Designing a nanobody against a Paenibacillus DinB superfamily protein

The target, a DinB superfamily protein from Paenibacillus: MNDGQLDEFLLISKHRLVSHYQVKLLSCLQCTSPEMLWDQESEGENCIGSIVLHIIAHVDRNTKRLSNPDTRFNQGIETHFPNEPMSKLELIARVTESFEALGVAIDQSHSKNHSSMYDLYHLVEHTAYHSGQVIDRVQRHAVSICAARAE

The starting nanobody, numbered sequentially along its chain: QVQLVESGGGLVQAGGSLRLACIASGRTDGINAMAWFRQAPGKEREFVAAISFSIDFLYYGESVKGRFTISRDNAKNTVYLQMNRLKPEDTAVYFCAARRRPAGSALTAESYAFWGQGTQVTVSS

Backbone model:
């Protein structure tokens, strides 16, 4: 892959993460009540807030890795879904900050190698998967609200 | 309710270095980010550098990347701007800014609620 192809990969990845998935997550959060964010709806399911915190933990890890490839990280991030309630406004602020920092790190990255492309591609996949979980959860709430009002 | 005081400005020859400091006082708990902006006479205020405390991430304006370094001393509630290889184009009043929560881009002045009085940096040929 030449430098022009690597630059296009970075631009597409930035668009999918910063311009697409961030926007979808923020829209979901704005449509979610503060109570619903931290409600464990079914046994064994992560609440919306925990899934969002999981997403931005991976975003932040990749931001740091892009900025300093030698950065070391603790194990366990793949299974860590923090149930650490905070206000809706605080969670929105955390999402916004994390994706902005990622965008800056992508723009300023000089490490256009196979390892950093692998990590960024994985981040796109990871964010897409968990964003799908959040979208599905929000849609289920919207159906419930509509059904209750029709009664 | 947050006061910011800049120091370290002055006159320096091109190619020289200066280190600015910004000391935060008052109700400093919960500050999310601190930043440096600069304004040259007749020009708009320009983003220089910022540090996010919540994710420990550093931002730099394109014109200063590689020459300036922002850093923090948590024990002193102080943020520093190390300015190396200074150019006449760096001549400006440098302002420290802070915010408790993101309210937009960390790179835009409008996202910062608290501001210092500024310190003059003059770089001569």
């Amino acid at each position: 892959m030449n430098d022009g192809q690597l630059d296009e990969f970075l631009l597409i990845s930035k668009h999918r993460l910063v311009s697409h998935y961030q926007v979808k997550l923020l829209s979901c959060l704005q449509c979610t009540s503060p109570e619903m964010l931290w409600d464990q709806e079914s046994e064994g399911e992560n609440c919306i807030g925990s899934i969002v915190l999981h997403i931005i933990a991976h975003v932040d890890r990749n931001t740091k890795r892009l900025s300093n490839p030698d950065t070391r990280f603790n194990q366990g991030i793949e299974t860590h879904f923090p149930n650490e309630p905070m206000s809706k406004l605080e969670l929105i602020a955390r999402v916004t900050e994390s994706f902005e920092a990622l965008g800056v790190a992508i723009d300023q990255s000089h490490s256009k190698n196979h390892s950093s492309m692998y990590d960024l591609y994985h981040l796109v996949e990871h964010t897409a998967y968990h964003s799908g979980q959040v979208i599905d959860r929000v849609q289920r709430h919207a159906v419930s609200i509509c059904a209750a009002r029709a009664e | 309710q947050v006061q910011l005081v800049e120091s370290g400005g002055g006159l320096v020859q091109a190619g020289g270095s200066l280190r600015l400091a910004c000391i935060a006082s008052g109700r400093t708990d919960g500050i999310n980010a601190m930043a440096w902006f600069r304004q040259a006479p007749g020009k708009e205020r320009e983003f220089v550098a910022a540090i996010s405390f919540s994710i420990d991430f550093l931002y730099y304006g394109e014109s200063v990347k590689g020459r300036f370094t922002i850093s923090r001393d948590n024990a002193k509630n102080t943020v520093y701007l190390q300015m190396n290889r200074l150019k006449p184009e760096d001549t400006a009043v440098y302002f420290c800014a802070a915010r408790r929560r993101p309210a937009g881009s960390a790179l835009t002045a409008e996202s910062y609620a608290f501001w210092g009085q500024g310190t003059q940096v003059t770089v001569s040929s």

All structures and outcomes here are computed predictions, not measurements of binding.

The binder's P102, in CDR3, rests against target A93 and E97. What does P102N do? Predicted affinity decreases sharply. The variant has no reliable binding pose, so its contacts are unknown, but a polar amide may be a poor substitute for a compact nonpolar ring beside the target's alanine.

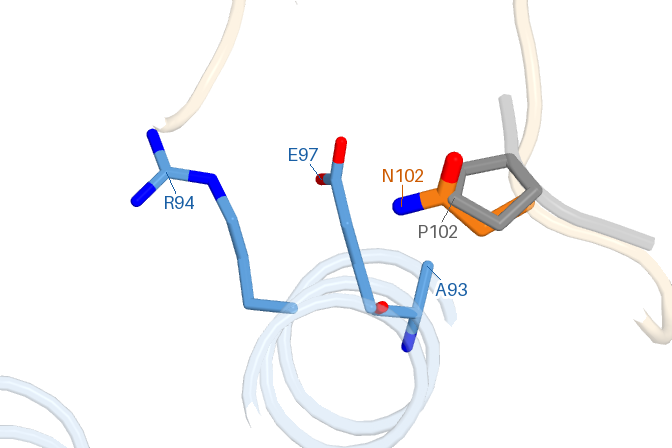
P102N overlaid on the earlier pose near target A93, R94 and E97, with the old side chain gray, the new one orange and target residues blue. Here and below, any dashes link polar atoms that lie close in one sampled model; the description keeps to bonds found in a majority of the models.

In the binder's CDR2, F57 lies on target T63, A101, V104 and A105, while in CDR3 the backbone of A106 hydrogen-bonds to target E100. How does F57W/A106K fare? It is expected to be a much weaker binder, and it cannot be placed with confidence. Both side chains grow, so either could crowd the interface.

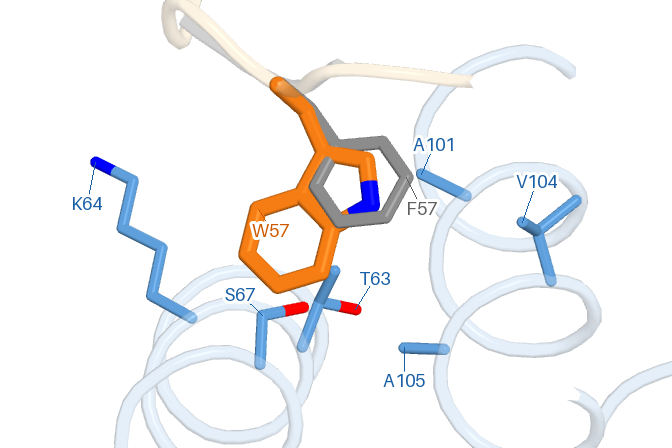
F57W superimposed on the earlier pose, with target T63, A101, V104 and A105.

What about F57A/A106M, which alters the same phenylalanine on that largely nonpolar patch and the same alanine beside target E100? Predicted affinity again falls steeply, and no dependable pose emerges. Removing the ring probably leaves the patch uncovered, though the methionine could also be responsible.

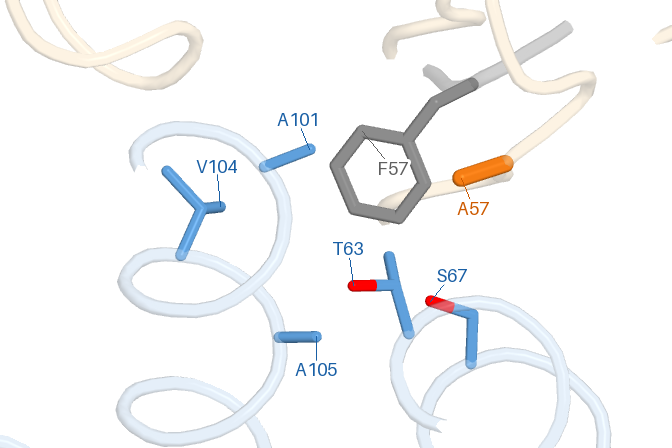
The F57A edit of F57A/A106M, near target T63, A101, V104 and A105.

Does F57A/A106V, with a shorter, branched residue at the E100 contact, behave differently? This too is expected to be a far weaker binder, with an uncertain pose. The missing ring is a plausible common cause, but F57A is never tested alone. The starting nanobody remains the working design.

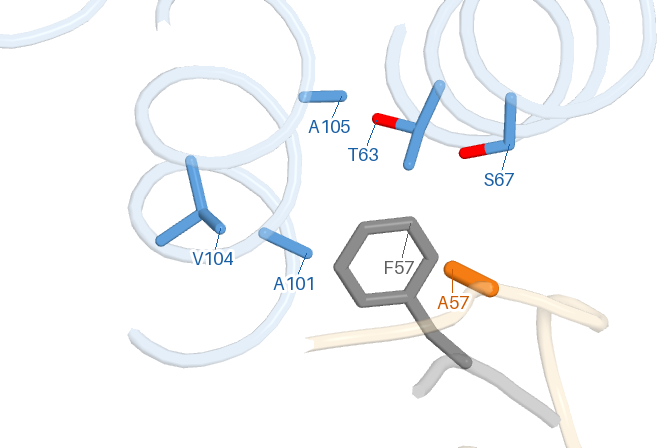
The F57A edit of F57A/A106V, beside target T63, A101, V104 and A105.

The binder's S52, in CDR2, hydrogen-bonds to target E97. What follows from S52L, whose side chain cannot make that bond? Predicted affinity increases, and S52L enters the working design. The leucine packs against E97. Binder I55 leaves E97 for target T63 and K64, and binder Y59 gains a hydrogen bond to the backbone of target A101. A glutamate has nonpolar carbons behind its charged tip, and covering them may seat the loop better.

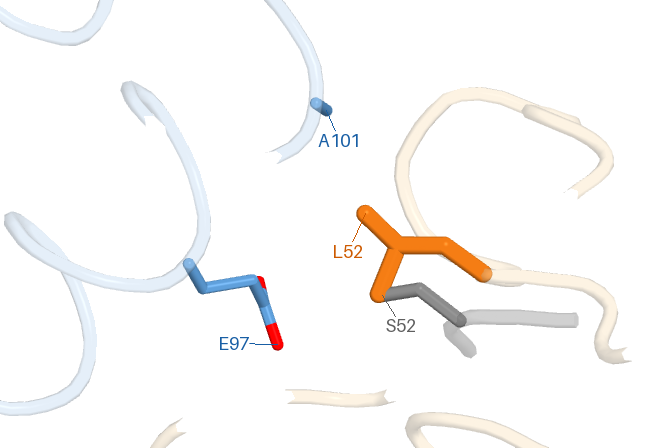
S52L with target E97 and A101.

In this working design, binder P102 touches target A93, R94 and E97. How does P102Y compare? A large decrease in affinity is predicted, and the complex has no convincing arrangement. Tyrosine may be too bulky for a position so close to the target helix.

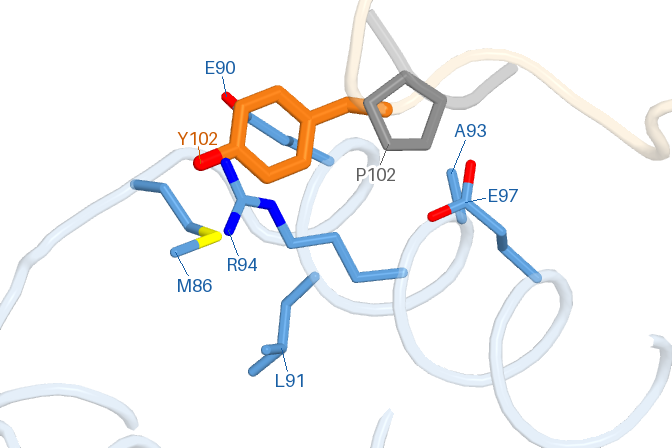
P102Y laid onto the earlier pose, with target E90, A93, R94 and E97 among the nearby residues.

Binder F57 now contacts target T63, S67, A101, V104 and A105, and binder Y59 lies against A101 and V104 while hydrogen-bonding to the A101 backbone. What is the effect of F57L/Y59R? The variant is expected to be a much weaker binder, and its placement is unresolved. Two aromatic rings are gone and a charge arrives beside a nonpolar surface. Either edit could account for the loss.

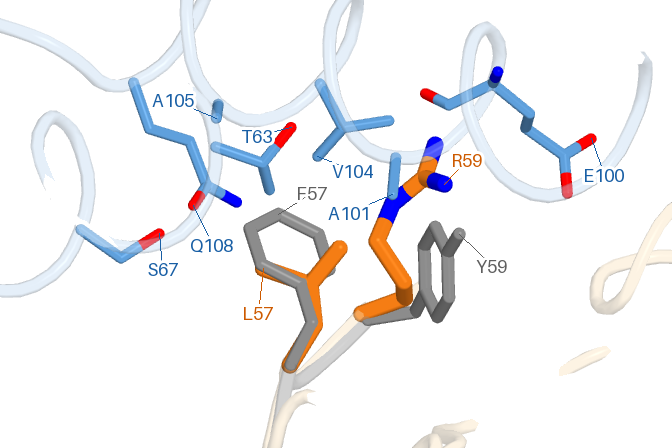
F57L/Y59R overlaid on the earlier pose, near target T63, A101, V104 and Q108.

The binder's I55 sits against target D60, T63 and K64. What happens with its isomer, in I55L? Predicted affinity drops steeply, leaving no trustworthy pose. Since size and hydrophobicity hardly change, the inference is that shape matters: isoleucine branches next to the backbone, and leucine one carbon farther out.

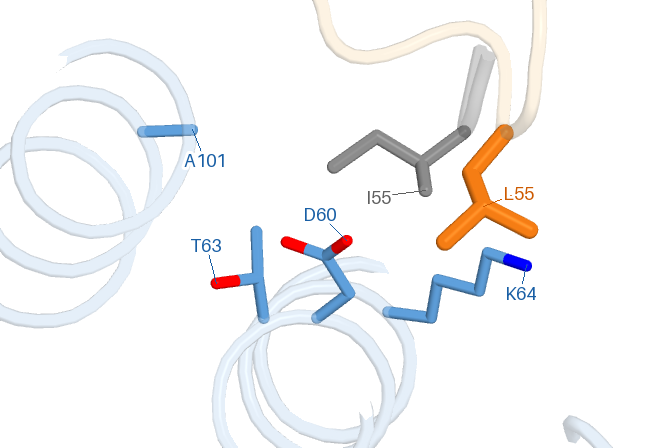
I55L superimposed on the earlier pose, with target D60, T63 and K64.

In CDR3, binder R101 forms a salt bridge with target E90. How does R101M turn out? It is expected to be a far weaker binder, with no clear docking position. Methionine keeps a long, flexible chain but has no charge, which suggests that the pairing with E90 helps hold this loop in place.

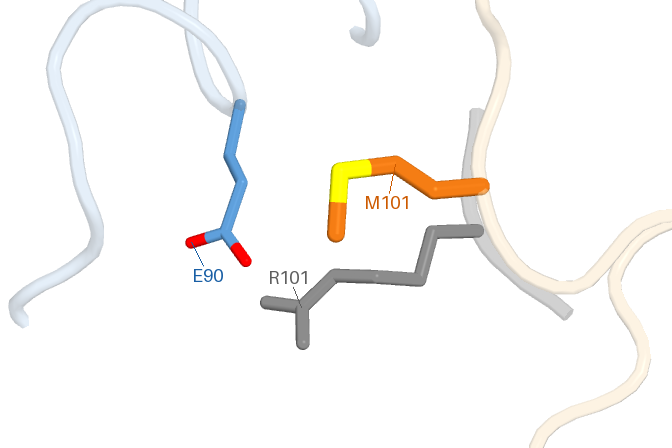
R101M beside target E90.

What does I55T do where the binder's isoleucine meets target D60, T63 and K64? Predicted affinity decreases greatly, and no pose is well supported. Threonine keeps the branch near the backbone but is shorter and polar. Taken with I55L, this suggests that the position needs both the shape and the nonpolar bulk of isoleucine.

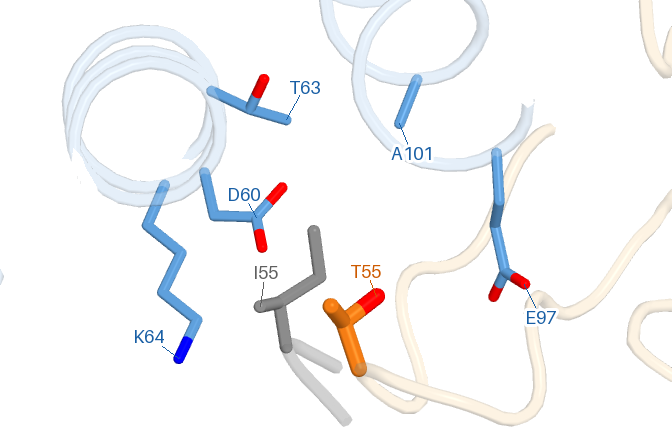
I55T among target D60, T63, K64 and E97.

Binder L52 leans on target E97. What comes of trimming it with L52A? The result is expected to be a much weaker binder that cannot be reliably placed. Alanine offers neither the hydrogen bond of serine nor the reach of leucine, so it probably has little to hold E97 with.

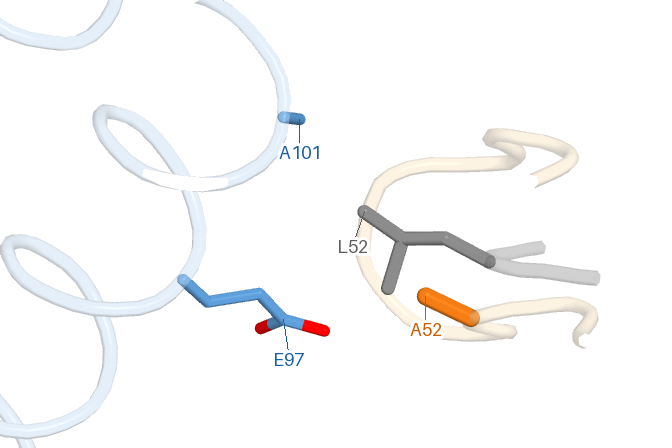
L52A near target E97 and A101.

Besides the contacts of binder I55 with target D60, T63 and K64, the working design has a salt bridge from R99, in CDR3, to target E97. Where does I55W/R99H lead? Predicted affinity falls a long way, and the pose is uncertain. Tryptophan may not fit, and histidine is shorter than arginine and mostly uncharged. The trial cannot separate these effects.

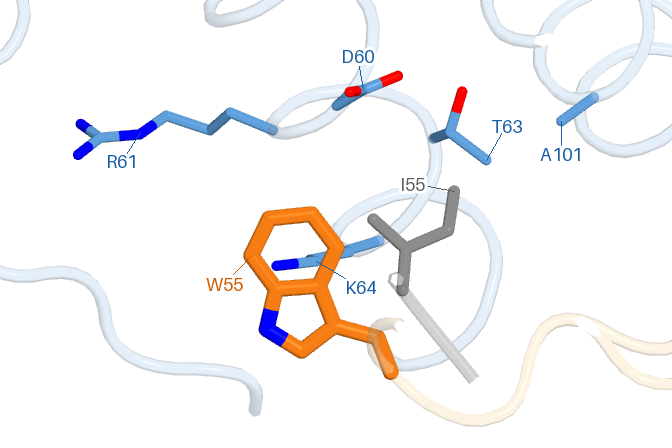
I55W laid onto the earlier pose, with target D60, R61, T63 and K64.

What if the binder's leucine against target E97 becomes positively charged, through L52K? A much weaker binder is expected, and no credible pose is found. A nearby opposite charge does not guarantee a salt bridge. The lysine may be unable to aim its tip at E97, and partly burying an unpaired charge would be costly.

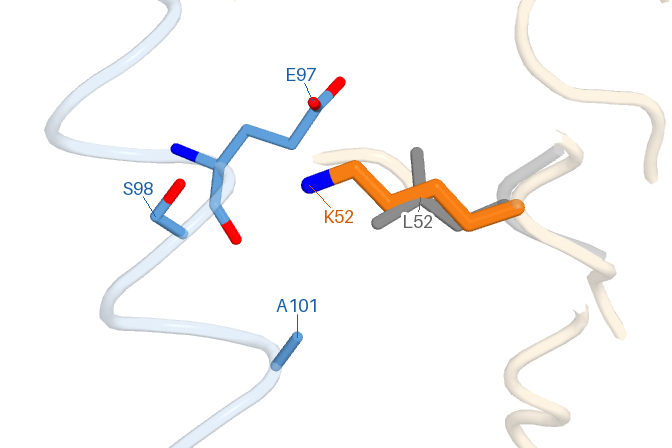
L52K overlaid on the earlier pose, near target E97, S98 and A101.

The binder's L58, in CDR2, has no consistent contact with the target. Does L58F matter? Predicted affinity decreases, though less than in the other losing trials so far. The phenylalanine also stays off the target, yet the interface shifts. Binder I55 loses target T63, Y59 loses its hydrogen bond to target A101, and P102 loses target A93. Binder R101 gains a salt bridge with target E97 but approaches the like-charged R94. The effect is probably indirect, passed on through the loop's shape.

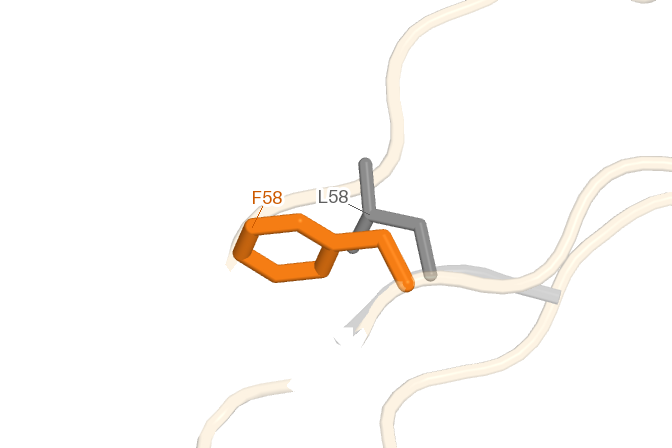
L58F, with no target residue close enough to be drawn.

Binder R101 pairs with target E90, and binder S105, also in CDR3, hydrogen-bonds to target E100. How does R101H/S105K perform? Predicted affinity decreases sharply, with no settled pose. Losing the arginine's charge and reach would agree with R101M, but lysine could also be too long for the serine's place.

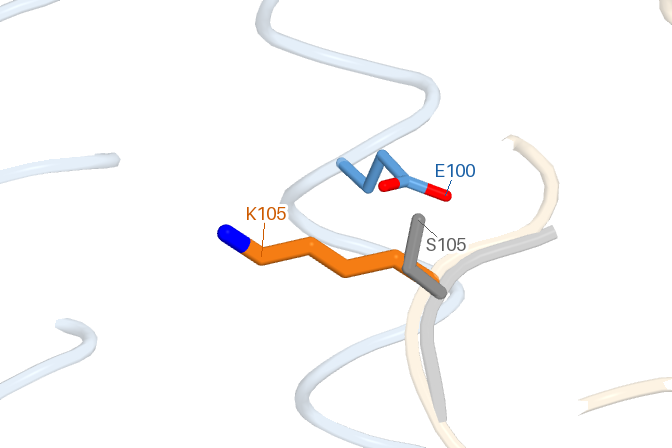
S105K superimposed on the earlier pose, beside target E100.

Binder P102 contacts target A93, R94 and E97, whereas T108, farther along CDR3, makes no lasting contact. What does P102V/T108E bring? It is expected to be a much stronger binder, and both edits join S52L in the working design. V102 only grazes target A93, and E108 stays clear of the target. Binder R101 now packs against A93 and R94, despite sharing the latter's charge, while binder R99 loses its salt bridge to E97. A rearranged loop may be letting R101 lie along the helix. The contacts do not fully explain so large a gain, and neither edit can be credited alone.

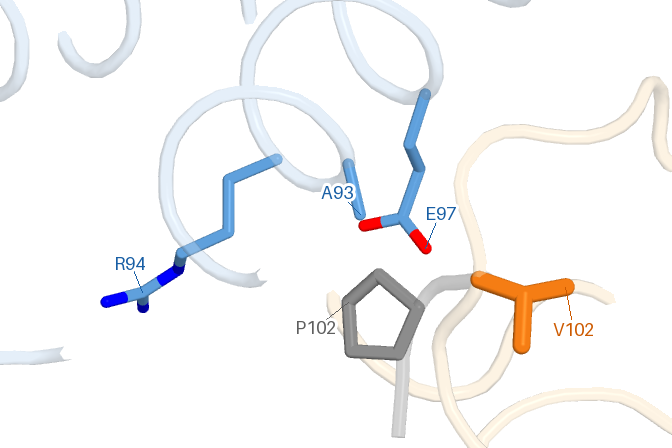
P102V with target A93, R94 and E97.

Binder L52 still packs against target E97. What does L52I change? Predicted affinity stays about the same, so the working design keeps leucine. Isoleucine also rests on E97, although binder I55 loses its contacts with target T63 and K64. Position 52 appears to accept either branched nonpolar shape.

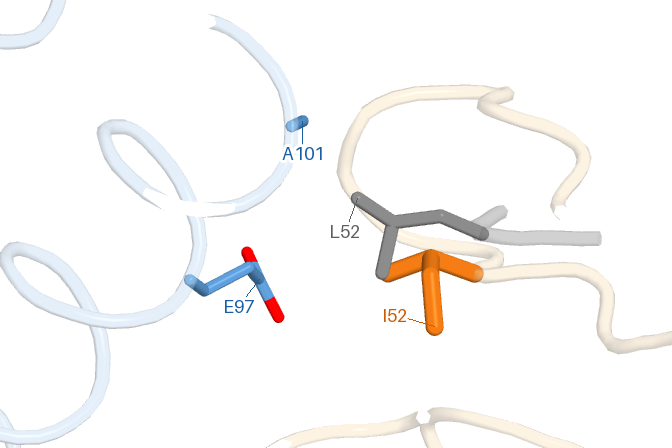
L52I next to target E97 and A101.

The best design overall carries S52L/P102V/T108E. It is expected to be a much stronger binder than the starting nanobody, and its modelled interface is moderately confident.

Its sequence: QVQLVESGGGLVQAGGSLRLACIASGRTDGINAMAWFRQAPGKEREFVAAILFSIDFLYYGESVKGRFTISRDNAKNTVYLQMNRLKPEDTAVYFCAARRRVAGSALEAESYAFWGQGTQVTVSS

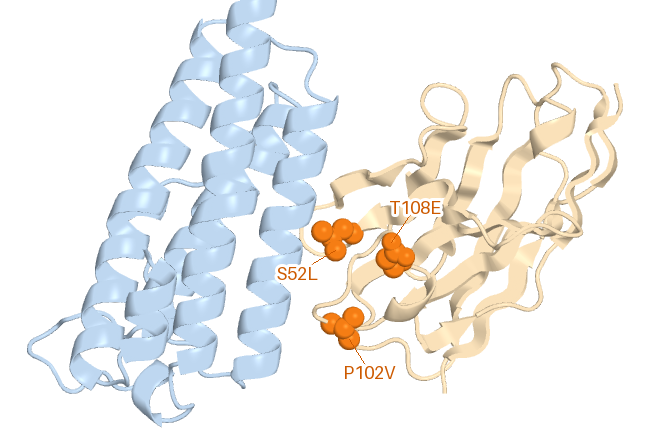
The whole final complex, with the target pale blue, the binder pale orange and the side chains that differ from the start as orange spheres.

The predictions favor a binder that combines close nonpolar packing with polar contacts to three glutamates on the target's helical surface. In CDR2, they favor leucine or isoleucine at 52 against target E97, and isoleucine at 55 against target D60, T63 and K64. Binder F57 and Y59 cover the patch around target A101 and V104. These rings seem worth keeping, although they are only ever changed alongside another edit.

Among the polar contacts, the predictions favor arginine at binder position 101, which in the final model bridges to both target E90 and E97. Binder N32 and S54 also hydrogen-bond to E97, binder S105 and the A106 backbone hold target E100, and the binder's A103 backbone bonds to target T96. Valine at binder position 102 and glutamate at 108 are favored as a pair.

The predictions argue against alanine or lysine at binder position 52, leucine or threonine at 55, asparagine or tyrosine at 102, and removing the charge at 101. They also disfavor phenylalanine at 58, so even loop residues that do not touch the target need care.